Interviewer: What is the target?

Designer: It is the transcription elongation factor GreA from Paenibacillus, or possibly one domain of it.

Interviewer: And the site?

Designer: A helical surface mixing hydrophobic and charged side chains, faced by two helices of a 78-residue minibinder.

Interviewer: The target sequence is: MNNFDMRDRILQQLVRLEESKTDFLDHFPLPAGYEERRSVAILMERYVHRLEKLLFFLTHDSGFRLNFVIIDSTVTIMNTQLNTLESYKICFPDNSEVDAGHISFLSPIGRQLLLAPIYTNVNLTVPDGECEYVVNQITFS

The starting binder is: MTAQEQVEALLDRHLAFGARLHARPEGMSPKQTHDWRRTLEKIVRLANRIAAGEVTEAEGKALVADLRAEVEAQEAEN

Predicted structure:
């Protein structure tokens, strides 16, 4: 994917995030969801800020390769104890399909993977407990 | 210039403006960030509408001119 296509995809995400902010936060309805709602609001602002920096970088550099997890990217992570690979496509909620490995950025796993840098260790809280993974590959198509 | 060409040029201009503000030692203030983001959203939405054929060429050009004035006003403040 060239820088112009990535730029456009990022711009569409920024518009979607601004327009749908309340809808995304309402996945964690008050009062019971207050703590998660606040955590997601902070994550979304961090994400928007990071994407803006990426946009400014893209206007100055051709040949960029994505090196951190964003929405609509496919992330391959390696379980460091089992040496097994898992892949997820991080997506907006309306595009989630768990059986296909397409998980919402609002899901517990999605929230933990969003913005993770490539080649770094992440400790993911999964249903069976906490597991250490390495972000092995990020693709954006 | 078509409406599509005009809105894409305005988008490039506004992104370049944002990049210049971001590169300053003081960066972007909360007000500059809010205004810049709001105008960026409007430009992208208009680009989508023009590409989808939801406005006539004349309507598209008029809307771009309105947003250009908004961009110019922000540039003049900085």
């Amino acid at each position: 994917m060239n820088n112009f296509d990535m730029r456009d995809r990022i711009l569409q995400q920024l518009v979607r995030l601004e327009e749908s902010k309340t809808d995304f936060l309402d996945h964690f309805p008050l009062p019971a969801g207050y703590e998660e709602r606040r955590s997601v609001a902070i994550l979304m602002e961090r994400y928007v800020h990071r994407l803006e920096k990426l946009l400014f970088f893209l206007t100055h550099d051709s040949g960029f390769r994505l090196n951190f997890v964003i929405i609509d990217s496919t992330v391959t992570i390696m379980n460091t104890q089992l040496n097994t690979l898992e892949s997820y496509k991080i997506c907006f909620p309306d595009n989630s399909e768990v059986d296909a490995g397409h998980i919402s950025f609002l899901s517990p796993i999605g929230r933990q993977l969003l913005l993770a840098p490539i080649y770094t260790n992440v400790n993911l809280t999964v249903p069976d407990g906490e597991c250490e993974y390495v972000v092995n590959q990020i693709t954006f198509s | 210039m078509t409406a599509q060409e005009q809105v894409e040029a305005l988008l490039d201009r506004h992104l370049a403006f944002g990049a210049r503000l971001h590169a300053r030692p003081e960066g972007m203030s909360p007000k500059q960030t809010h205004d810049w983001r709001r105008t960026l959203e409007k430009i992208v939405r208009l680009a989508n509408r023009i590409a989808a054929g939801e406005v006539t060429e004349a309507e598209g050009k008029a809307l771009v001119a309105d947003l250009r004035a908004e961009v110019e006003a922000q540039e003049a403040e900085n």

How much of this is measured?

Designer: None: the structures are computed, and every verdict on binding rests on a prediction of the interface. Each step is compared with the reference, the best design so far.

Interviewer: We begin with H22N and M28F. The binder's His22 rests against the target's Lys53 and Phe56, while Met28, in a loop, has no steady partner. What happens?

Designer: Predicted affinity is lower. Asn22 hydrogen-bonds to Lys53 and still touches Phe56, which Phe28 also reaches. This step alone cannot separate their effects.

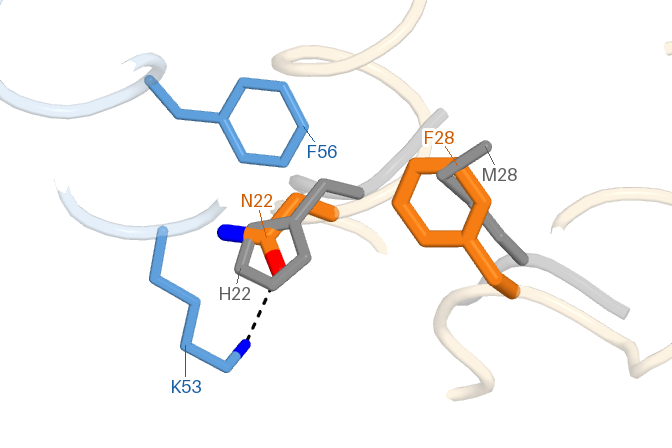
H22N and M28F near the target's Lys53 and Phe56, with old side chains gray, new ones orange and target residues blue. Here and below, any dashes link polar atoms that lie close in one sampled model; the text counts only contacts that most of the models share.

Interviewer: And H22N by itself, at that same contact with Lys53 and Phe56?

Designer: A large predicted loss. Asn22 keeps only Phe56, though the binder's Leu15 picks up the target's Leu55. The histidine ring probably covers this patch better than a small amide, and Phe28 seems to have softened the loss in the paired version.

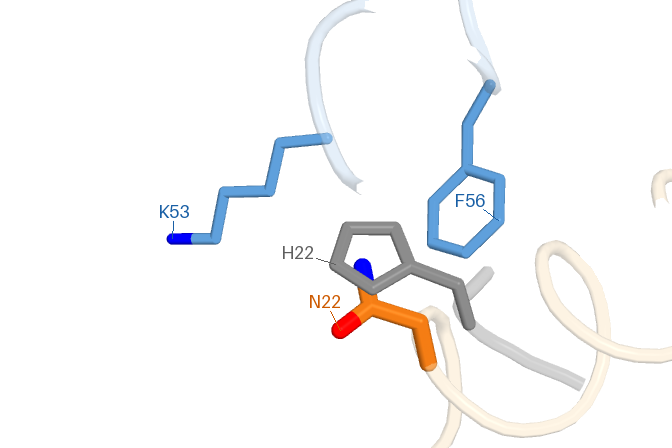
H22N beside the target's Lys53 and Phe56.

Interviewer: Next come L15F and A19F. The binder's Leu15 lies against the target's Arg7, and Ala19 against its Phe56.

Designer: That design is far less likely to bind, by the model. No reliable pose emerges, so there are no new contacts to read. The rings may crowd the first helix's binding face, but neither can be singled out.

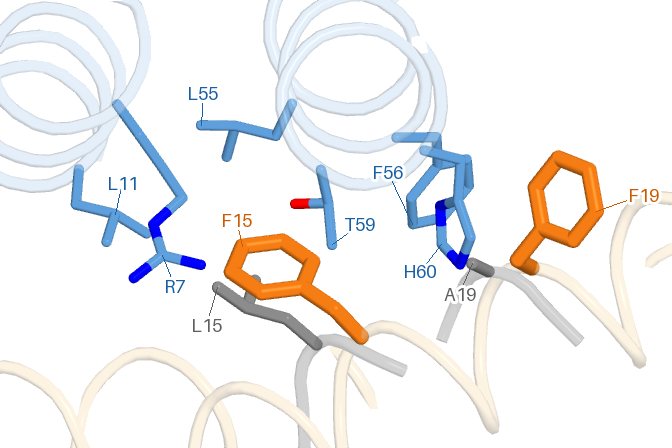
L15F and A19F among the target's Arg7, Leu11, Leu55 and Phe56.

Interviewer: What about A47K? Ala47, on the binder's second helix, makes no lasting contact.

Designer: Predicted affinity is much higher, and this becomes the reference. Lys47 forms a salt bridge with the target's Asp8. Its long, positive side chain apparently reaches a carboxylate that alanine leaves unused.

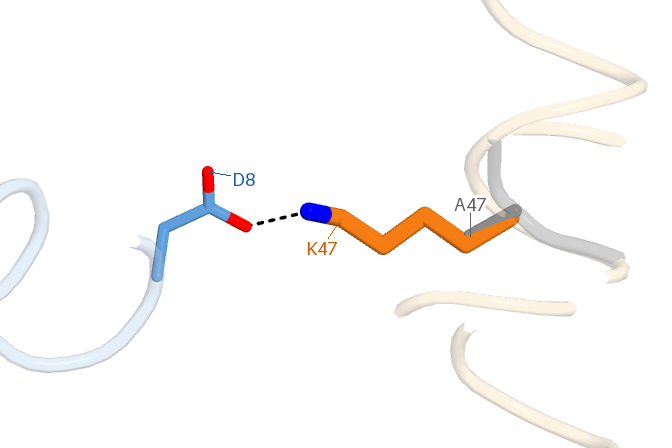
A47K beside the target's Asp8.

Interviewer: Now R45K, where the binder's arginine leans on the target's Glu19 and pairs with its charge.

Designer: The prediction is essentially unchanged, so Arg45 stays. Lysine keeps the salt bridge and also touches the target's Val15. Either positive side chain seems to serve.

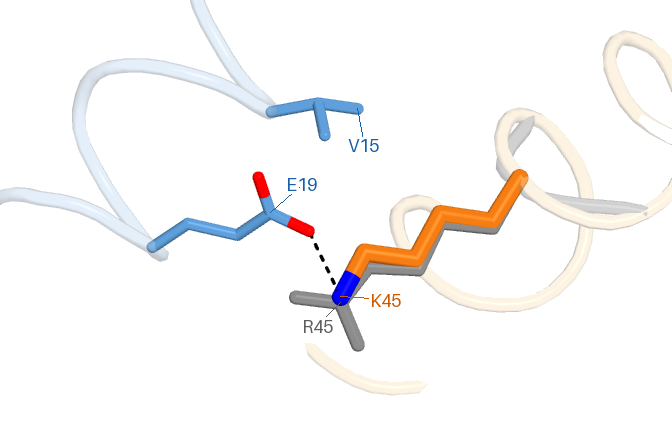
R45K near the target's Val15 and Glu19.

Interviewer: Then R37Q. The binder's Arg37 forms salt bridges with the target's Glu45 and Glu52, and lies along the latter.

Designer: This brings a large predicted loss. Gln37 still touches Glu52 and hydrogen-bonds to it, but the salt bridges vanish, and the binder's Glu41 leaves the target's Val15. A neutral amide is probably a poor substitute for a positive charge between carboxylates.

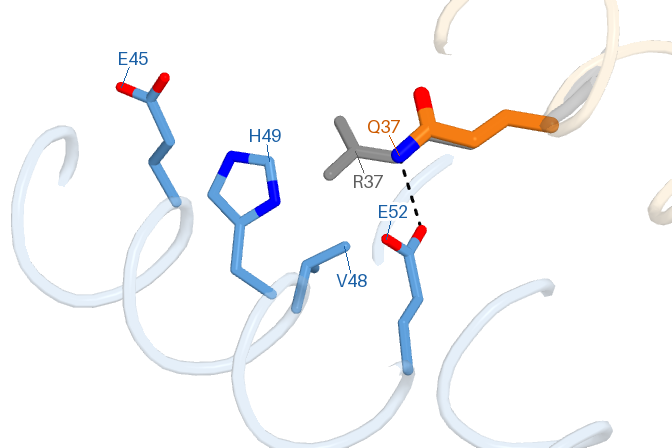
R37Q near the target's Glu45 and Glu52.

Interviewer: How does R37H fare in place of those same salt bridges?

Designer: By the model, it is much less likely to bind. His37 makes just a hydrogen bond to Glu52. Histidine is shorter and mostly uncharged at neutral pH, so it presumably cannot span the acidic pair.

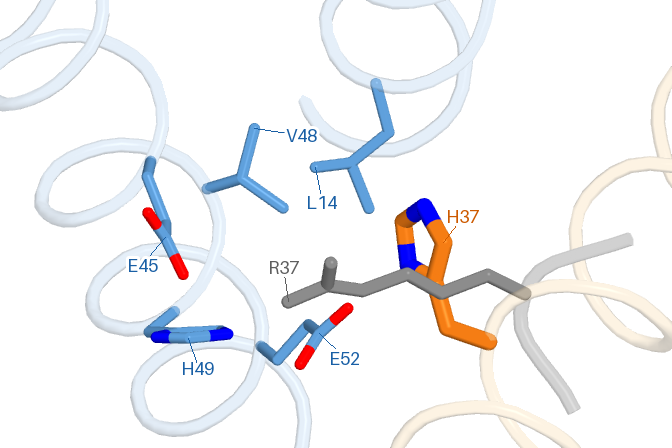
R37H near the target's Glu45, His49 and Glu52.

Interviewer: Take W36K. The binder's Trp36 sits against the target's Glu52 and Phe56.

Designer: Predicted affinity holds about level, and the reference keeps tryptophan. Lys36 finds no steady partner, and the first helix rearranges its contacts. Asp12 trades the target's Arg7 for a hydrogen bond to His60, Leu15 moves from Arg7 to Leu55, the binder's Leu11 meets Arg7, and His22 leaves Phe56. The new contacts may offset the missing ring.

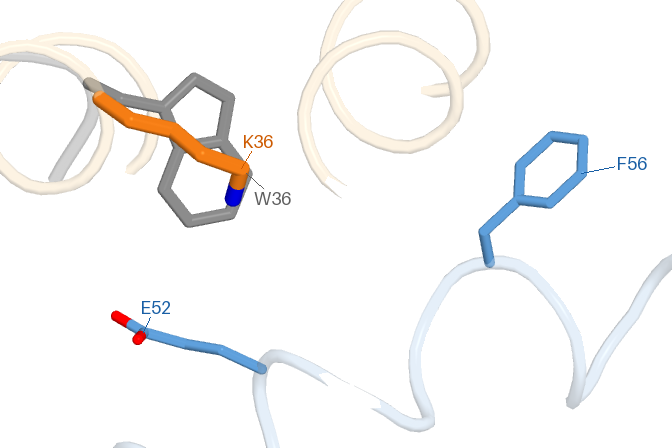
W36K beside the target's Glu52 and Phe56.

Interviewer: What of E8R with N48F? In the reference, the binder's Glu8 pairs with the target's Arg7, and Asn48 hydrogen-bonds to its Gln12.

Designer: Together they give a large predicted loss. Arg8 puts a positive charge beside Arg7, and Phe48 touches Gln12 without the hydrogen bond. Repulsion and the lost polar pairing are both plausible causes.

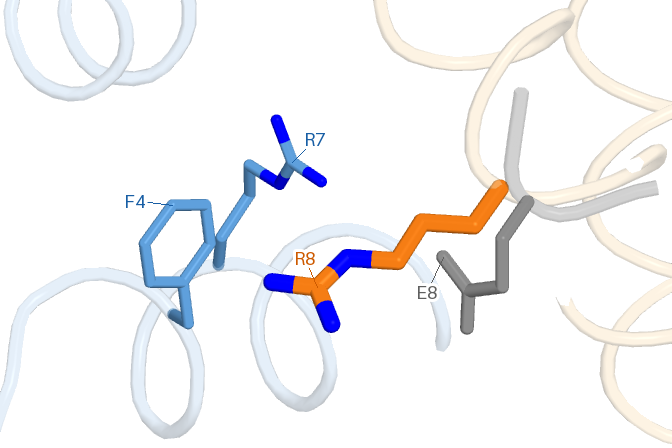
E8R near the target's Phe4 and Arg7.

Interviewer: Consider A19I and V44A. The binder's Ala19 touches the target's Phe56, and Val44 nestles against its Leu11 and Val15.

Designer: Predicted affinity drops sharply. Ile19 reaches Phe56 and His60, but Ala44 only grazes Val15, and among other shifts the binder's His22 loses Lys53. Thinner hydrophobic packing at 44 or extra bulk at 19 could be responsible.

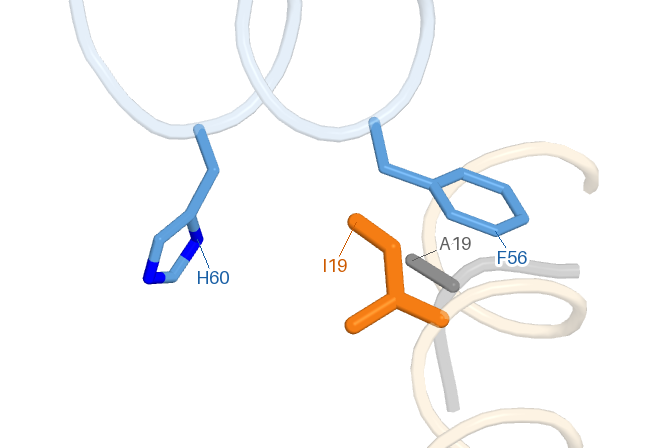
A19I beside the target's Phe56 and His60.

Interviewer: And L11W? The binder's Leu11 meets the target's own Leu11.

Designer: It is far less likely to bind, by the model, and cannot be placed on the target with confidence. My inference is that the indole is too large for this space.

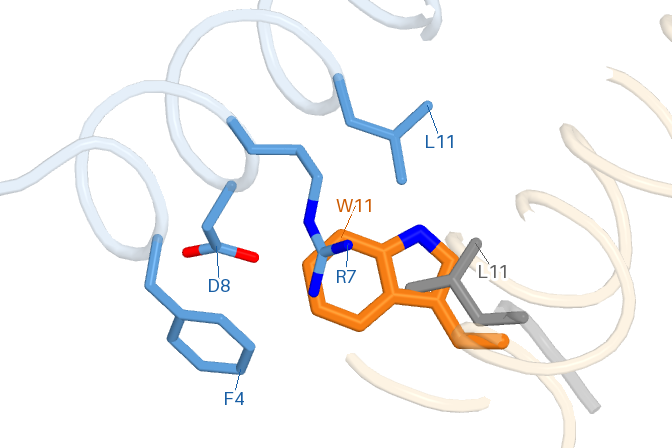
L11W among the target's Phe4, Arg7, Asp8 and Leu11.

Interviewer: We return to the binder's Arg37, partner of Glu45 and Glu52, with R37N.

Designer: The predicted loss is large, and no dependable pose results. Asparagine is short and neutral, which fits the idea that this position needs reach and positive charge.

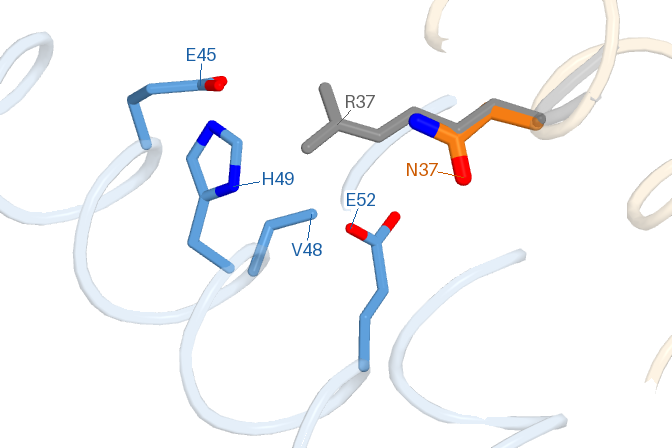
R37N laid onto the earlier design's pose, near the target's Glu45 and Glu52.

Interviewer: Now L15I with E41Y. The binder's Leu15 touches the target's Arg7. Glu41 lies against its Val15 and Glu18, close to the negative charges of Glu18 and Glu19.

Designer: This is a predicted gain, and both replacements join Lys47 in the reference. Ile15 contacts the target's Arg7, Leu11 and Leu55, while Tyr41 covers its Leu14, Val15 and Glu18. The binder's Met28 also settles against Phe56. Relief of charge repulsion and fuller hydrophobic packing probably help, though the credit belongs to the pair.

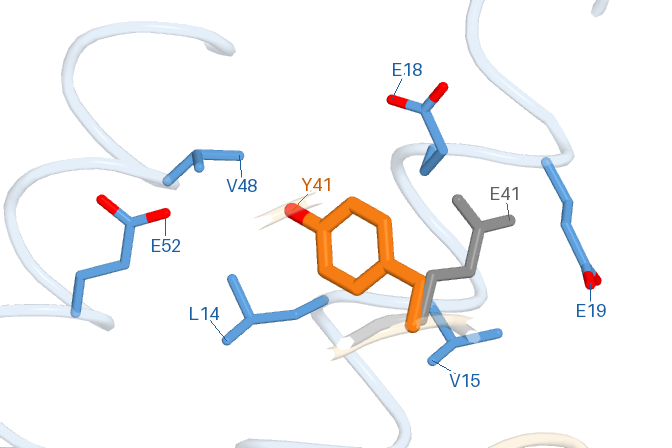
E41Y near the target's Leu14, Val15, Glu18 and Glu19.

Interviewer: What happens with E8F and R37L? The binder's Glu8 pairs with the target's Arg7, and Arg37 with its Glu45 and Glu52.

Designer: Predicted affinity is much lower. Phe8 finds the target's Phe4 and Leu37 touches Glu52, but their salt bridges are gone. The binder's Ile15 also loses Leu55, and Trp36 loses Glu52. Hydrophobic contact does not seem to repay the charge pairing, consistent with the other replacements at 37, although Phe8 may share the cost.

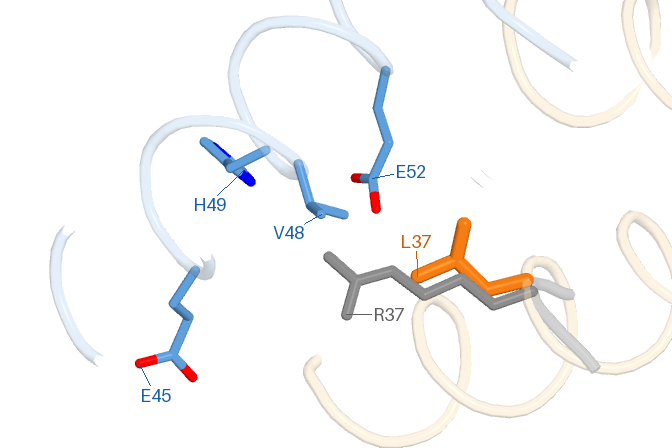
R37L near the target's Glu45, Val48 and Glu52.

Interviewer: Next are L11T and I15V. The binder's Leu11 contacts the target's Leu11, and Ile15 touches that same leucine along with Arg7 and Leu55.

Designer: There is no clear predicted change, so the reference stands. Thr11 only brushes Arg7 and Leu11, Val15 keeps just Leu55, and the binder's Lys47 comes near the like charge of Arg7. These weaker-looking contacts do not explain the level result, but smaller side chains appear tolerated here.

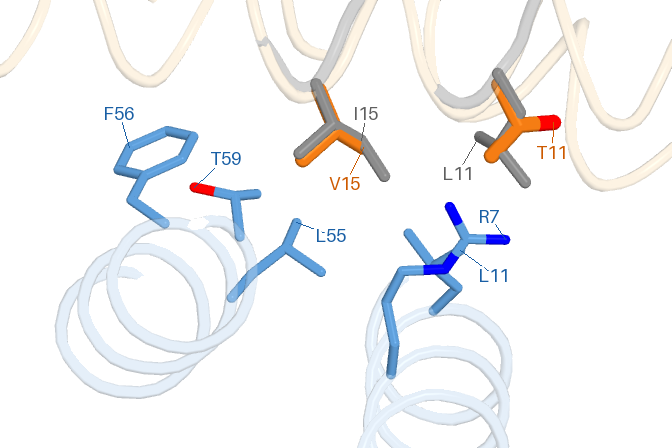
L11T and I15V near the target's Arg7, Leu11 and Leu55.

Interviewer: How about A19Y with H22I? The binder's Ala19 and His22 both touch the target's Phe56, and His22 also meets Lys53.

Designer: The model makes binding much less likely. Tyr19 reaches Phe56 and His60, but Ile22 has no stable contact. The binder's Arg37 gains a hydrogen bond to His49, while Glu8 loses Arg7, Ile15 loses Leu55 and Met28 loses Phe56. Bulk at 19 may displace the helix, or the missing histidine may be enough.

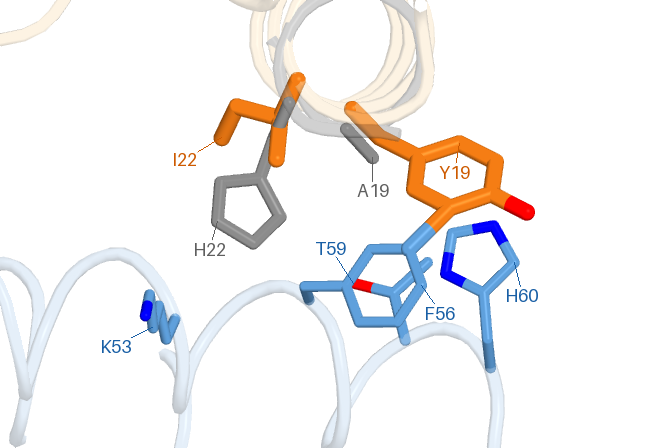
A19Y and H22I near the target's Lys53, Phe56 and His60.

Interviewer: And G18V, where the binder's glycine just skims the target's Phe56?

Designer: That gives a large predicted loss. Val18 makes no steady contact, the binder's His22 and Met28 both leave Phe56, and Ile15 leaves the target's Leu11. A branched side chain probably disturbs the close fit that glycine allows.

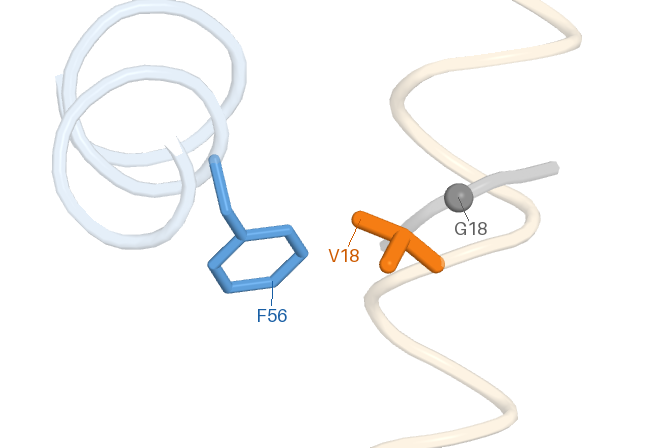
G18V beside the target's Phe56.

Interviewer: Which design comes out best overall?

Designer: The one carrying L15I, E41Y and A47K. Its interface is confidently modelled, and its predicted affinity is far higher than the starting binder's.

Its sequence is: MTAQEQVEALLDRHIAFGARLHARPEGMSPKQTHDWRRTLYKIVRLKNRIAAGEVTEAEGKALVADLRAEVEAQEAEN

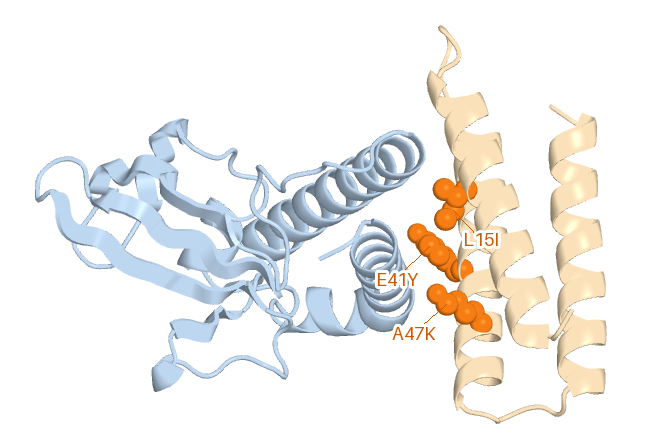
The whole final complex, with the target pale blue, the binder pale orange and the side chains that differ from the start as orange spheres.

Interviewer: So what does this target want from a binder?

Designer: The predictions favor complementary charges around a hydrophobic center. On the binder, that means arginine at 37 for the target's Glu45 and Glu52, lysine at 47 for Asp8, and arginine or lysine at 45 for Glu19. The binder's acidic Glu8 and Asp12 face Arg7, and its Asn48 hydrogen-bonds to Gln12.

In the center, the binder's Leu11, Ile15, Leu40, Tyr41 and Val44 cover the target's Leu11, Leu14, Val15 and Leu55, with Ile15 and Tyr41 supported only as a pair. Around the target's Phe56, the predictions favor glycine at binder position 18 and histidine at 22, and probably a small residue at 19, though that position was only changed alongside others. Trp36 looks replaceable.

They argue against neutral replacements at 37, tryptophan at 11 and valine at 18. More tentatively, avoid large rings at 15 and 19, a positive charge at 8 and a negative one at 41.